**Binder design notes: a minibinder against a CBS domain-containing protein from Nocardia**

Target, CBS domain-containing protein (Nocardia): MTTARDLMRPGAQWISKEQTVTNAARIMAARGLDALVVADENDRMCGIITYRDIVLRCLAANLPPDRTTVGMLCHSGTPRWVDSKADAAEVVETMNTNRVDHLPVVEDRQLIGTIGERDLLPYLDDQQLGAFARAHVSVN
Starting minibinder, the first parent sequence: SKPPRLEISMMSEPQLRKLYDEVMRKLNSGDVSPEERALLEKIAAGLKRYMENGGDVDEEFVNKLDDDLDEYDDRFKNQ

Structure prediction before any mutation:
């Protein structure tokens, strides 16, 4: 009965969609974060950005990180997230199905934290861990 | 202002239906003040219209629905 709320890194970490990719990377480095939730000018969640996104969708695409906004990388599609009461199995399934390694955690429509692969590892059995690793490694 | 909130456009159809059902359950409970009921009825109507149109509504409508949800959470939801 371990939930996303129990497993998450508590405290929302976010950045405005208008900030540059360079600024996002600097925040990630300074705070030891692998991901930041992206917010629009109305304080609405509009996505999540990871260091993987920065490498693959900005640098590899030859976009200048000091003139590319985080919002430019959050193009379309419904961002994935999990409810605070989701159990670990639902979080794992959501990550695997959507091929993501980080998810925002939401309670009553508000961002309350983030949960990454590392937050799940201590709570996975051997079969779950193997399936998680296969989904991550096979895709990458 | 501080932590961002999930806007309605980020929700899937099953998630929207779950939210709508929760709003309707609260309305049907009889445990709401007239002021809370009025706002919940506005939210329910907005959610229904949004879902019926498959989310194909203008930005002003979405912003107003999100604002109503935020107002409800701020004024009545601390549970």
């Amino acid at each position: 009965m371990t939930t996303a709320r129990d497993l998450m890194r508590p405290g929302a970490q976010w950045i405005s969609k208008e900030q540059t990719v360079t600024n996002a990377a600097r925040i990630m480095a300074a705070r030891g974060l692998d991901a930041l939730v992206v917010a629009d000018e109305n304080d609405r969640m509009c996505g999540i950005i990871t260091y993987r996104d920065i490498v693959l969708r900005c640098l590899a695409a030859n976009l200048p990180p000091d003139r590319t906004t985080v919002g430019m990388l959050c193009h379309s599609g419904t961002p994935r997230w999990v409810d605070s009461k989701a159990d670990a199995a639902e979080v794992v399934e959501t990550m695997n199905t959507n091929r993501v390694d980080h998810l925002p955690v939401v309670e009553d429509r508000q961002l309350i934290g983030t949960i990454g692969e590392r937050d799940l590892l201590p709570y996975l059995d051997d079969q779950q861990l193997g399936a998680f690793a296969r989904a991550h490694v096979s895709v990458n | 202002s501080k932590p961002p909130r999930l806007e309605i456009s980020m929700m899937s159809e099953p998630q929207l239906r779950k939210l709508y059902d929760e709003v309707m359950r609260k309305l049907n409970s009889g445990d709401v003040s007239p002021e809370e009921r009025a706002l919940l009825e506005k939210i329910a109507a907005g959610l229904k219209r949004y879902m019926e149109n498959g989310g194909d509504v203008d930005e002003e409508f979405v912003n107003k629905l999100d604002d109503d949800l935020d107002e409800y959470d701020d004024r009545f939801k601390n549970q």

Every structure and every change in binding described here is computed by a model from predicted interfaces; nothing has been measured.

Trial 1. Two replacements in the binder's N-terminal loop: P4->K and M10->L. In the parent sequence, P4 rests against W14, A39, M45 and L111 of the target and pairs backbone to backbone with L111, while M10 touches target M45 and P79. The double variant underperforms in silico by a wide margin, and the parent sequence stays as it is. The variant's placement is too uncertain for its contacts to be read. A charged lysine probably suits the mostly nonpolar surroundings of P4 poorly, but the pair leaves each replacement's share unknown.

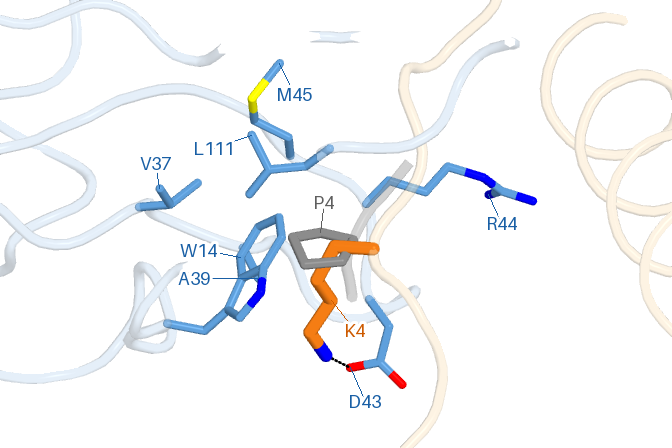
P4->K, with the old side chain in gray, the new one in orange and target residues W14, V37, A39, D43, R44, M45 and L111 in blue. Only one of the repeated predictions is pictured each time, with dashes for its possible hydrogen bonds; the text goes by what most predictions agree on, which may be fewer bonds.

Trial 2. The replacements are R5->Q in the N-terminal loop and L69->P in helix 3. R5 forms backbone pairs with target D43 and M45 and touches Q110, although its positive charge lies near that of target R109. L69 lies against R109. Together the replacements are predicted to be strongly damaging, so neither is kept. No reliable placement emerges, and new contacts cannot be compared. Proline is smaller than leucine and may cover R109 less well, but the effect of R5->Q is not separated from it.

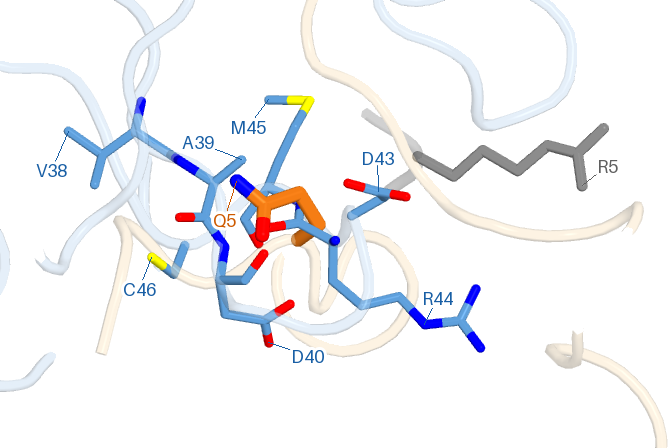
R5->Q laid onto the earlier design's pose, with target residues V38, A39, D40, D43, R44, M45 and C46.

Trial 3. One replacement, L69->G, in helix 3. The leucine's recorded contact is with target R109. Predicted affinity is much lower, and L69 remains in the parent sequence. The model does not settle on a dependable pose for the variant. Since glycine has no side chain beyond a hydrogen, the likely reason is that nothing is left at this position to cover R109.

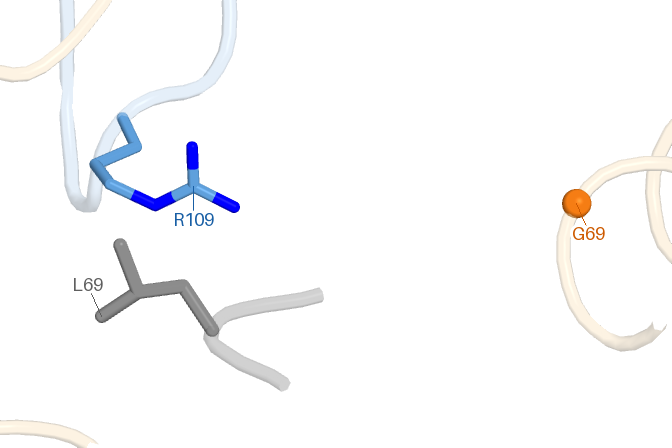
L69->G laid onto the earlier design's pose, with target residue R109.

Trial 4. Three replacements: R5->F and M10->T in the N-terminal loop, and D67->W in helix 3. R5 has its backbone pairs with target D43 and M45 and its contact with Q110; M10 touches M45 and P79; D67 forms a salt bridge with target R44. The triple variant falls far behind the parent sequence in silico, which therefore does not change. Its pose is unreliable, so the new contacts stay unknown. Tryptophan has no negative charge to offer R44, a plausible part of the loss, though three simultaneous changes prevent a firm assignment.

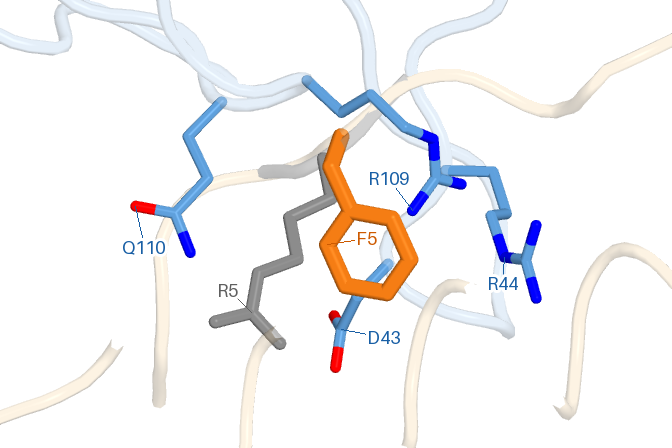
R5->F, with target residues D43, R44, R109 and Q110.

Trial 5. Three replacements: S12->D in the loop leading into helix 1, then Q15->E and L19->Q within that helix. S12 and L19 have no steady contact with the target, while Q15 lies against target W81. The combination is predicted to be advantageous, and all three replacements enter the parent sequence. D12 forms a salt bridge with target R80, and Q19 now touches R109. E15 keeps W81 but sits near the like-charged D83. Nearby, binder K18 gains a salt bridge with D83 and M11 reaches R109. The added charge pairs probably help, but the three contributions are not separated.

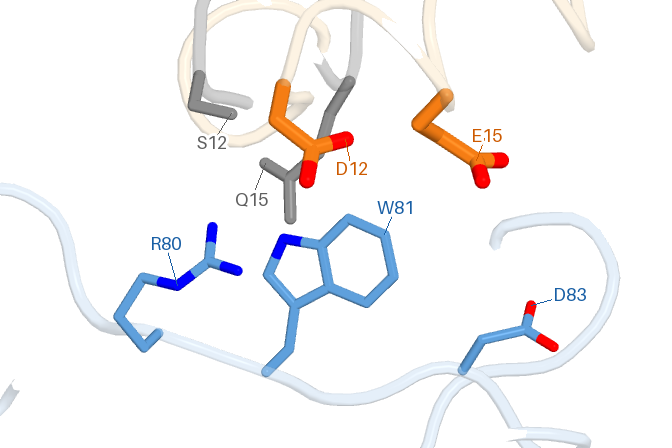
Q15->E and S12->D, with target residues R80, W81 and D83.

Trial 6. P4->K is now tested alone. In the current parent sequence, P4 touches target W14, A39, R44, M45 and L111, and its backbone pairs with that of L111. The single replacement is predicted to be severely damaging; P4 is retained. The variant lacks a trustworthy pose, so its contacts cannot be listed. Lysine brings a positive charge to a largely nonpolar site that also borders the positive R44, which likely explains the drop.

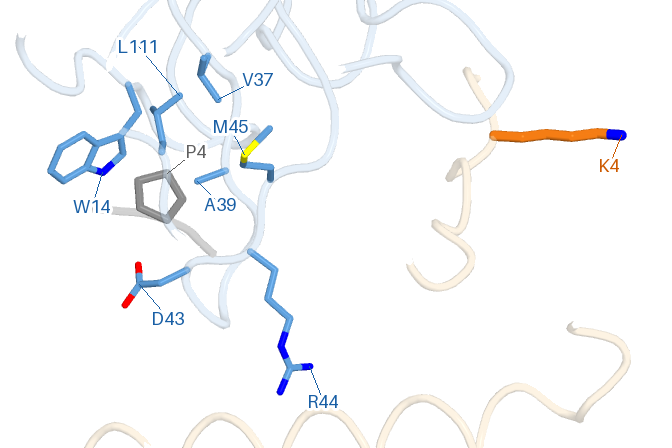
P4->K laid onto the earlier design's pose, with target residues W14, V37, A39, D43, R44, M45 and L111.

Trial 7. Three replacements: P4->Y and L6->Q in the N-terminal loop, with D66->E in helix 3. P4 has the contacts just described. L6 lies against target W81, V106 and R109 and has backbone hydrogen bonds to R109; D66 touches R44 and bonds to it through its own backbone. In silico the variant underperforms heavily, leaving the parent sequence unaltered. Its interface is not confidently placed. Tyrosine is much bulkier than proline, and glutamine puts a polar group where L6 offers a nonpolar one; either could contribute, but the trial cannot say which matters.

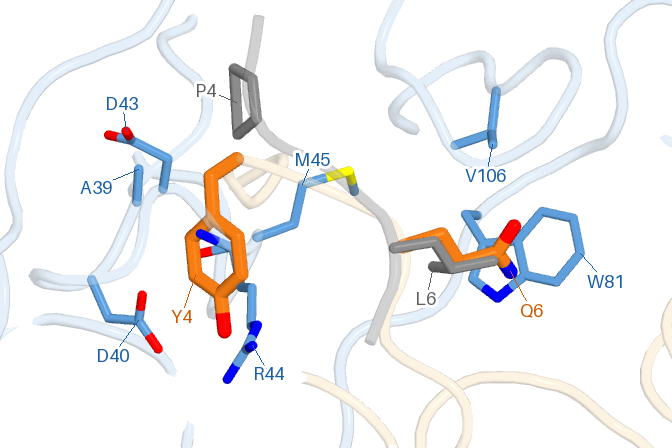
P4->Y and L6->Q laid onto the earlier design's pose, with target residues A39, D40, D43, R44, M45, W81 and V106.

Trial 8. The replacements are E22->K in helix 1 and N63->E in helix 3. E22 has no steady target contact, and N63 only grazes target R44. Predicted affinity is higher, and both replacements are carried forward. K22 forms a salt bridge with target D108, while E63 still does no more than graze R44. Elsewhere, the side chain of binder K77 adds a hydrogen bond to the backbone of D108. The contacts point toward K22, whose positive charge complements D108, but the trial does not isolate it.

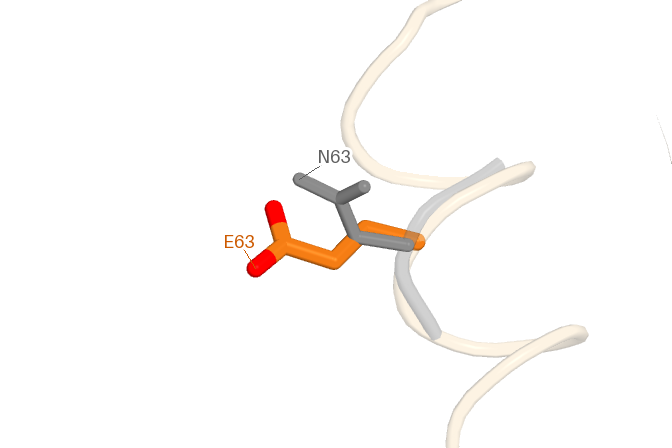
N63->E, where no target residue is close enough to be drawn.

Trial 9. A single loop replacement, E7->P. The glutamate touches target R44 without a recorded salt bridge. The variant outperforms the parent sequence in silico, so P7 is carried forward. P7 keeps the contact with R44 and adds one with M45, and neighbouring L6 gains M45 as well. A compact nonpolar side chain probably suits M45 better than a charged one does.

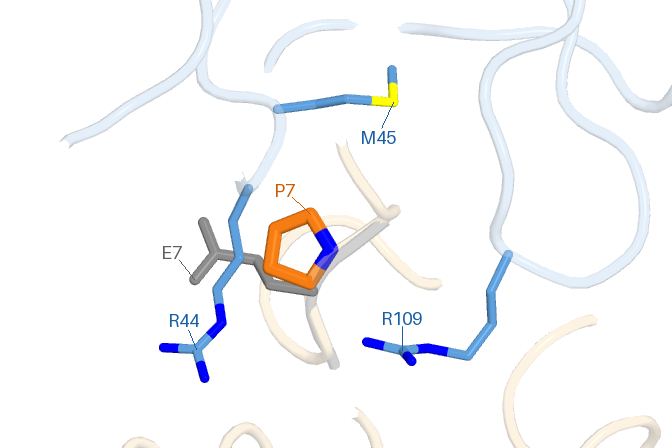
E7->P, with target residues R44, M45 and R109.

Trial 10. Three replacements: R5->M and M11->I in the N-terminal loop, and D67->I in helix 3. R5 pairs through its backbone with target D43 and M45 and lies against R109; M11 also touches R109; D67 holds a salt bridge with R44. The result is a large predicted loss, and none of the three is adopted. M5 keeps both backbone pairs and touches R109 and Q110, so removing the like charge near R109 does not rescue the variant. I11 makes only slight contact with W81 and R109, and I67 merely grazes R44. Losing the charge of D67 is a likely contributor, and binder K18 also loses its salt bridge with D83.

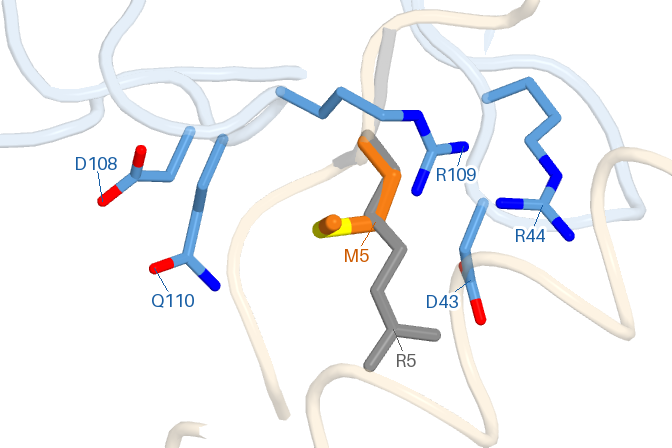
R5->M, with target residues D43, R44, D108, R109 and Q110.

Trial 11. Two replacements, P4->Q in the N-terminal loop and D67->Q in helix 3. P4 covers target W14, A39, R44, M45 and L111 and has its backbone pairing with L111; D67 forms a salt bridge with R44. Together they are predicted to be badly damaging, and the parent sequence stands. Q4 retains the L111 pairing and gains a hydrogen bond to W14, but loses contact with A39, R44 and M45. Q67 only grazes R44, although E63 now forms a salt bridge there. Reduced nonpolar contact and the missing charge at position 67 both fit the result, in unknown proportions.

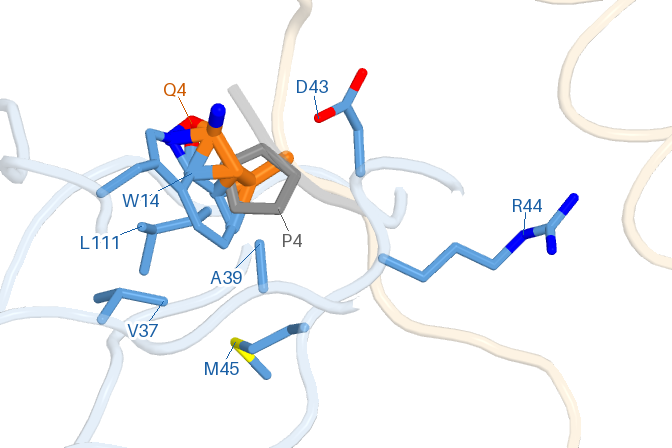
P4->Q, with target residues W14, V37, A39, D43, R44, M45 and L111.

Trial 12. P4->A in the N-terminal loop is combined with D70->G in helix 3. P4 has the same broad contact set as before, and D70 forms salt bridges with both R44 and R109 of the target. The pair has lower predicted affinity than the parent sequence, which is retained. A4 preserves the backbone pairing with L111 but touches only W14 and L111. G70 has no steady contact. Alanine's smaller surface and glycine's lack of charge are both reasonable causes, and the trial does not divide the loss between them.

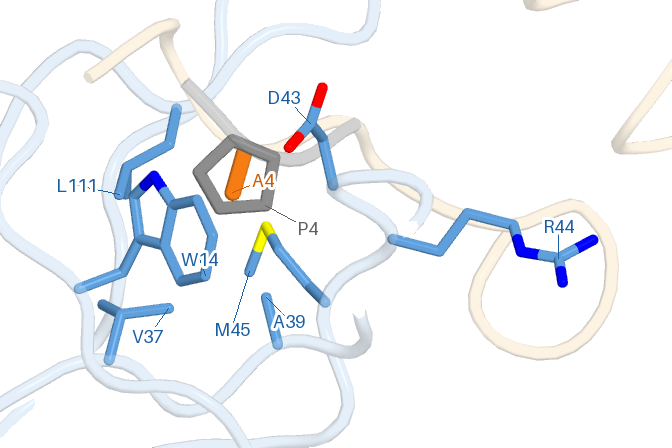
P4->A, with target residues W14, V37, A39, D43, R44, M45 and L111.

Trial 13. One replacement in helix 1, E15->Q. E15 lies against target W81, with its negative charge near that of D83. The variant underperforms in silico, and E15 remains. Q15 keeps the W81 contact and removes the like charge near D83, which alone would not suggest a decline. However, binder K18 loses its salt bridge with D83, and this may account for the result.

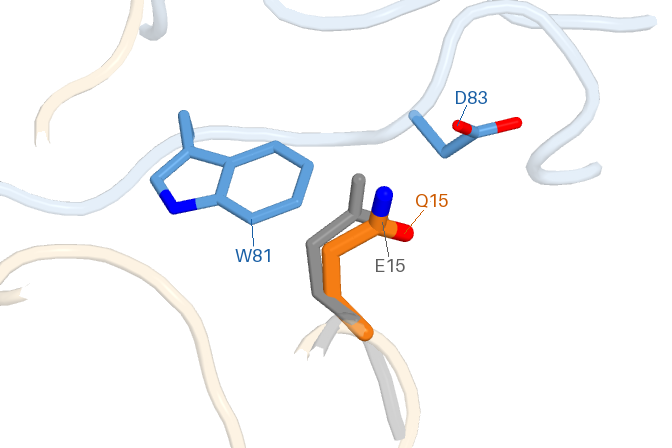
E15->Q, with target residues W81 and D83.

Trial 14. The replacements are Q19->R in helix 1 and L69->V in helix 3. Both original residues lie against target R109. The combination is predicted to be damaging, so Q19 and L69 are kept. R19 and V69 still touch R109, but R19 places a second positive charge beside it. Salt bridges from binder K18 to D83 and from K22 to D108 also disappear. Charge repulsion at R109 is a plausible cause, though the smaller valine may contribute too.

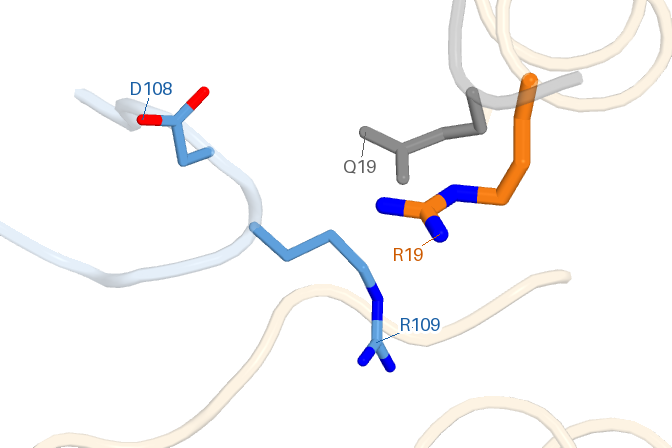
Q19->R, with target residues D108 and R109.

Trial 15. Three replacements: P4->N and S9->M in the N-terminal loop, and Q19->K in helix 1. P4 has its extensive contacts around target W14, M45 and L111; S9 just grazes T78; Q19 touches R109. Predicted affinity is far lower, and the parent sequence is unchanged. The variant's pose is not dependable enough to show what replaces those contacts. Asparagine is more polar than proline, and lysine adds a positive charge near R109; both are possible reasons, but neither is isolated.

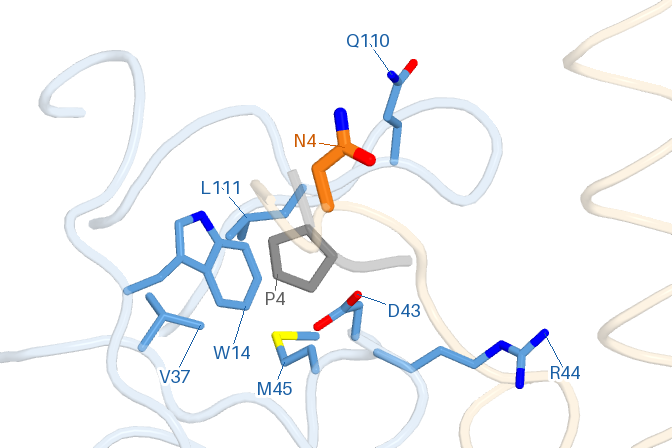
P4->N, with target residues W14, V37, D43, R44, M45, Q110 and L111.

Trial 16. Two replacements, P4->S in the N-terminal loop and Q19->E in helix 1. P4 spans target W14, A39, R44, M45 and L111 and pairs with the L111 backbone, while Q19 touches R109. The variant is far weaker by prediction, and neither replacement is retained. S4 keeps the backbone pairing but touches only L111. E19 still meets R109, with no salt bridge recorded. The small, polar serine probably gives up too much nonpolar contact, although the effect of Q19->E remains unresolved.

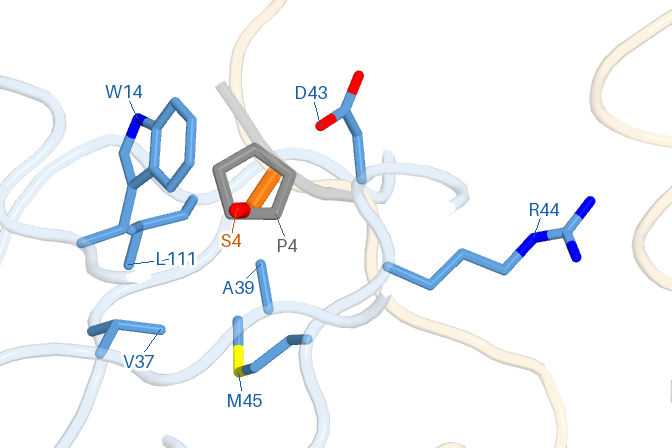
P4->S, with target residues W14, V37, A39, D43, R44, M45 and L111.

Trial 17. A single loop replacement, P7->L. The proline touches target R44 and M45. Predicted affinity is lower, so P7 stays. L7 still meets R44 but not M45, and binder D66 no longer lies against R44. Leucine is also nonpolar, so polarity does not explain the decline; its different size and the lost M45 contact may.

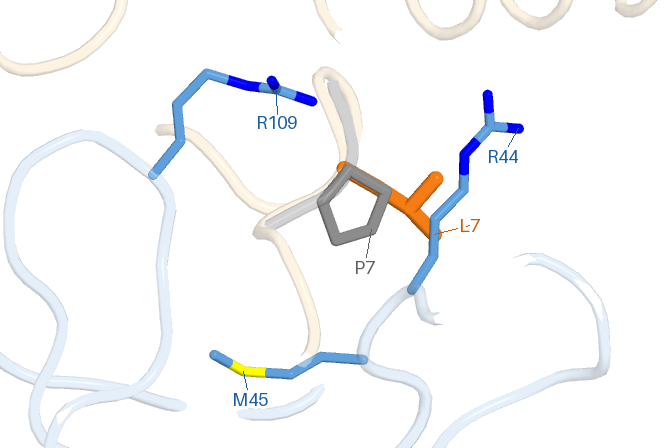
P7->L, with target residues R44, M45 and R109.

Trial 18. The same position is tested with P7->F. P7 again starts with its contacts to target R44 and M45. The phenylalanine variant underperforms in silico, and the parent sequence does not change. F7 touches R44 but misses M45. Binder D66 trades its backbone hydrogen bond to R44 for a salt bridge with the same residue, which does not offset the loss. The aromatic ring is probably too bulky to reproduce proline's contact with both residues.

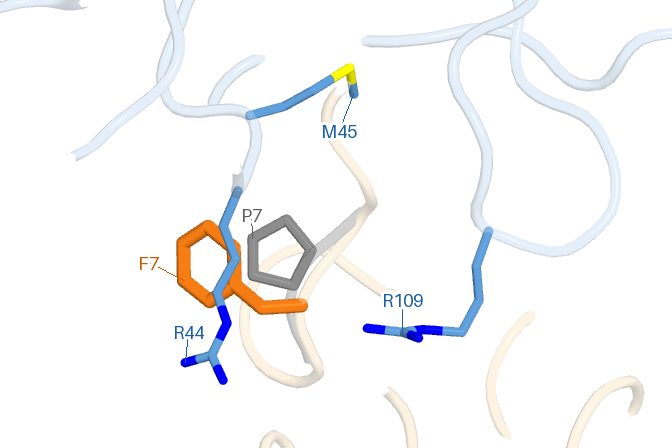
P7->F, with target residues R44, M45 and R109.

Trial 19. Three replacements: L6->I and M10->I in the N-terminal loop, and D70->G in helix 3. L6 touches target M45, W81, V106 and R109 and has backbone hydrogen bonds to R109. M10 touches M45, T78, P79 and W81, with a backbone hydrogen bond to W81. D70 forms salt bridges with R44 and R109. The combination is predicted to be greatly damaging, and the parent sequence is kept. I6 retains its side-chain contacts but loses one backbone bond; I10 keeps only T78 and P79; G70 has no steady contact. The lost charge at position 70 is a likely factor, but the three effects remain mixed.

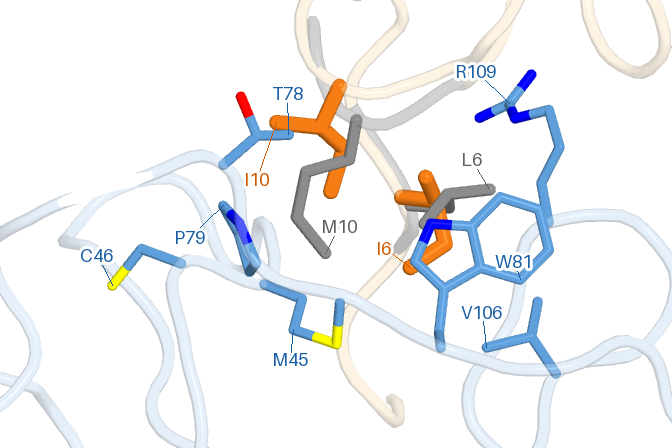
L6->I and M10->I, with target residues M45, C46, T78, P79, W81, V106 and R109.

The overall best is the parent sequence established in trial 9. It carries E7->P, S12->D, Q15->E, L19->Q, E22->K and N63->E, and it is predicted to be far better than the starting design, with a confidently modelled interface.

Final design: SKPPRLPISMMDEPELRKQYDKVMRKLNSGDVSPEERALLEKIAAGLKRYMENGGDVDEEFVEKLDDDLDEYDDRFKNQ

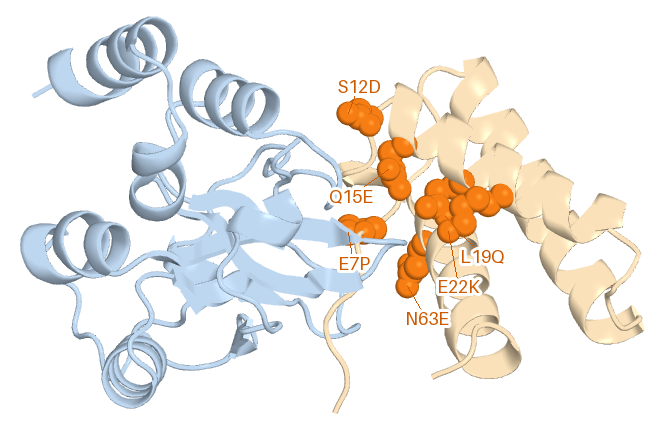
The whole final complex, with the target in pale blue, the binder in pale orange and the side chains that differ from the start as orange spheres.

What this target wants from a binder, as far as the predictions show, begins with a close-fitting N-terminal loop. Position 4 favors proline, which covers W14, A39, R44, M45 and L111. Lysine is strongly disfavored there on its own, and tyrosine, glutamine, alanine, asparagine and serine all appear in losing combinations. Keeping the backbone pairing with L111 is not enough to save the variants that retain it. Position 7 also favors compact, nonpolar proline: glutamate, leucine and phenylalanine each score worse in direct comparisons. L6 and M10 supply further nonpolar contact around M45 and W81, but their replacements are never tested alone.

The second need is negative charge facing R44 and R109. D67 and D70 provide it, and every combination that removes either charge is predicted to lose, though none isolates the position. L69 should keep a substantial nonpolar side chain against R109, since glycine alone is strongly damaging; valine remains uncertain. Around helix 1, D12 facing R80, K18 facing D83 and K22 facing D108 form a favorable charge pattern. E15 is worth keeping despite its closeness to D83. At position 19, neutral glutamine is the safest choice seen, while arginine, lysine and glutamate occur only in losing combinations.

The predictions therefore favor preserving the proline contacts, matching each charged target residue with its opposite, and avoiding extra positive charge beside R109. R5 is the caution to that last rule: it already sits near R109, yet the glutamine, phenylalanine and methionine variants all lose alongside other replacements, so the best residue there remains open.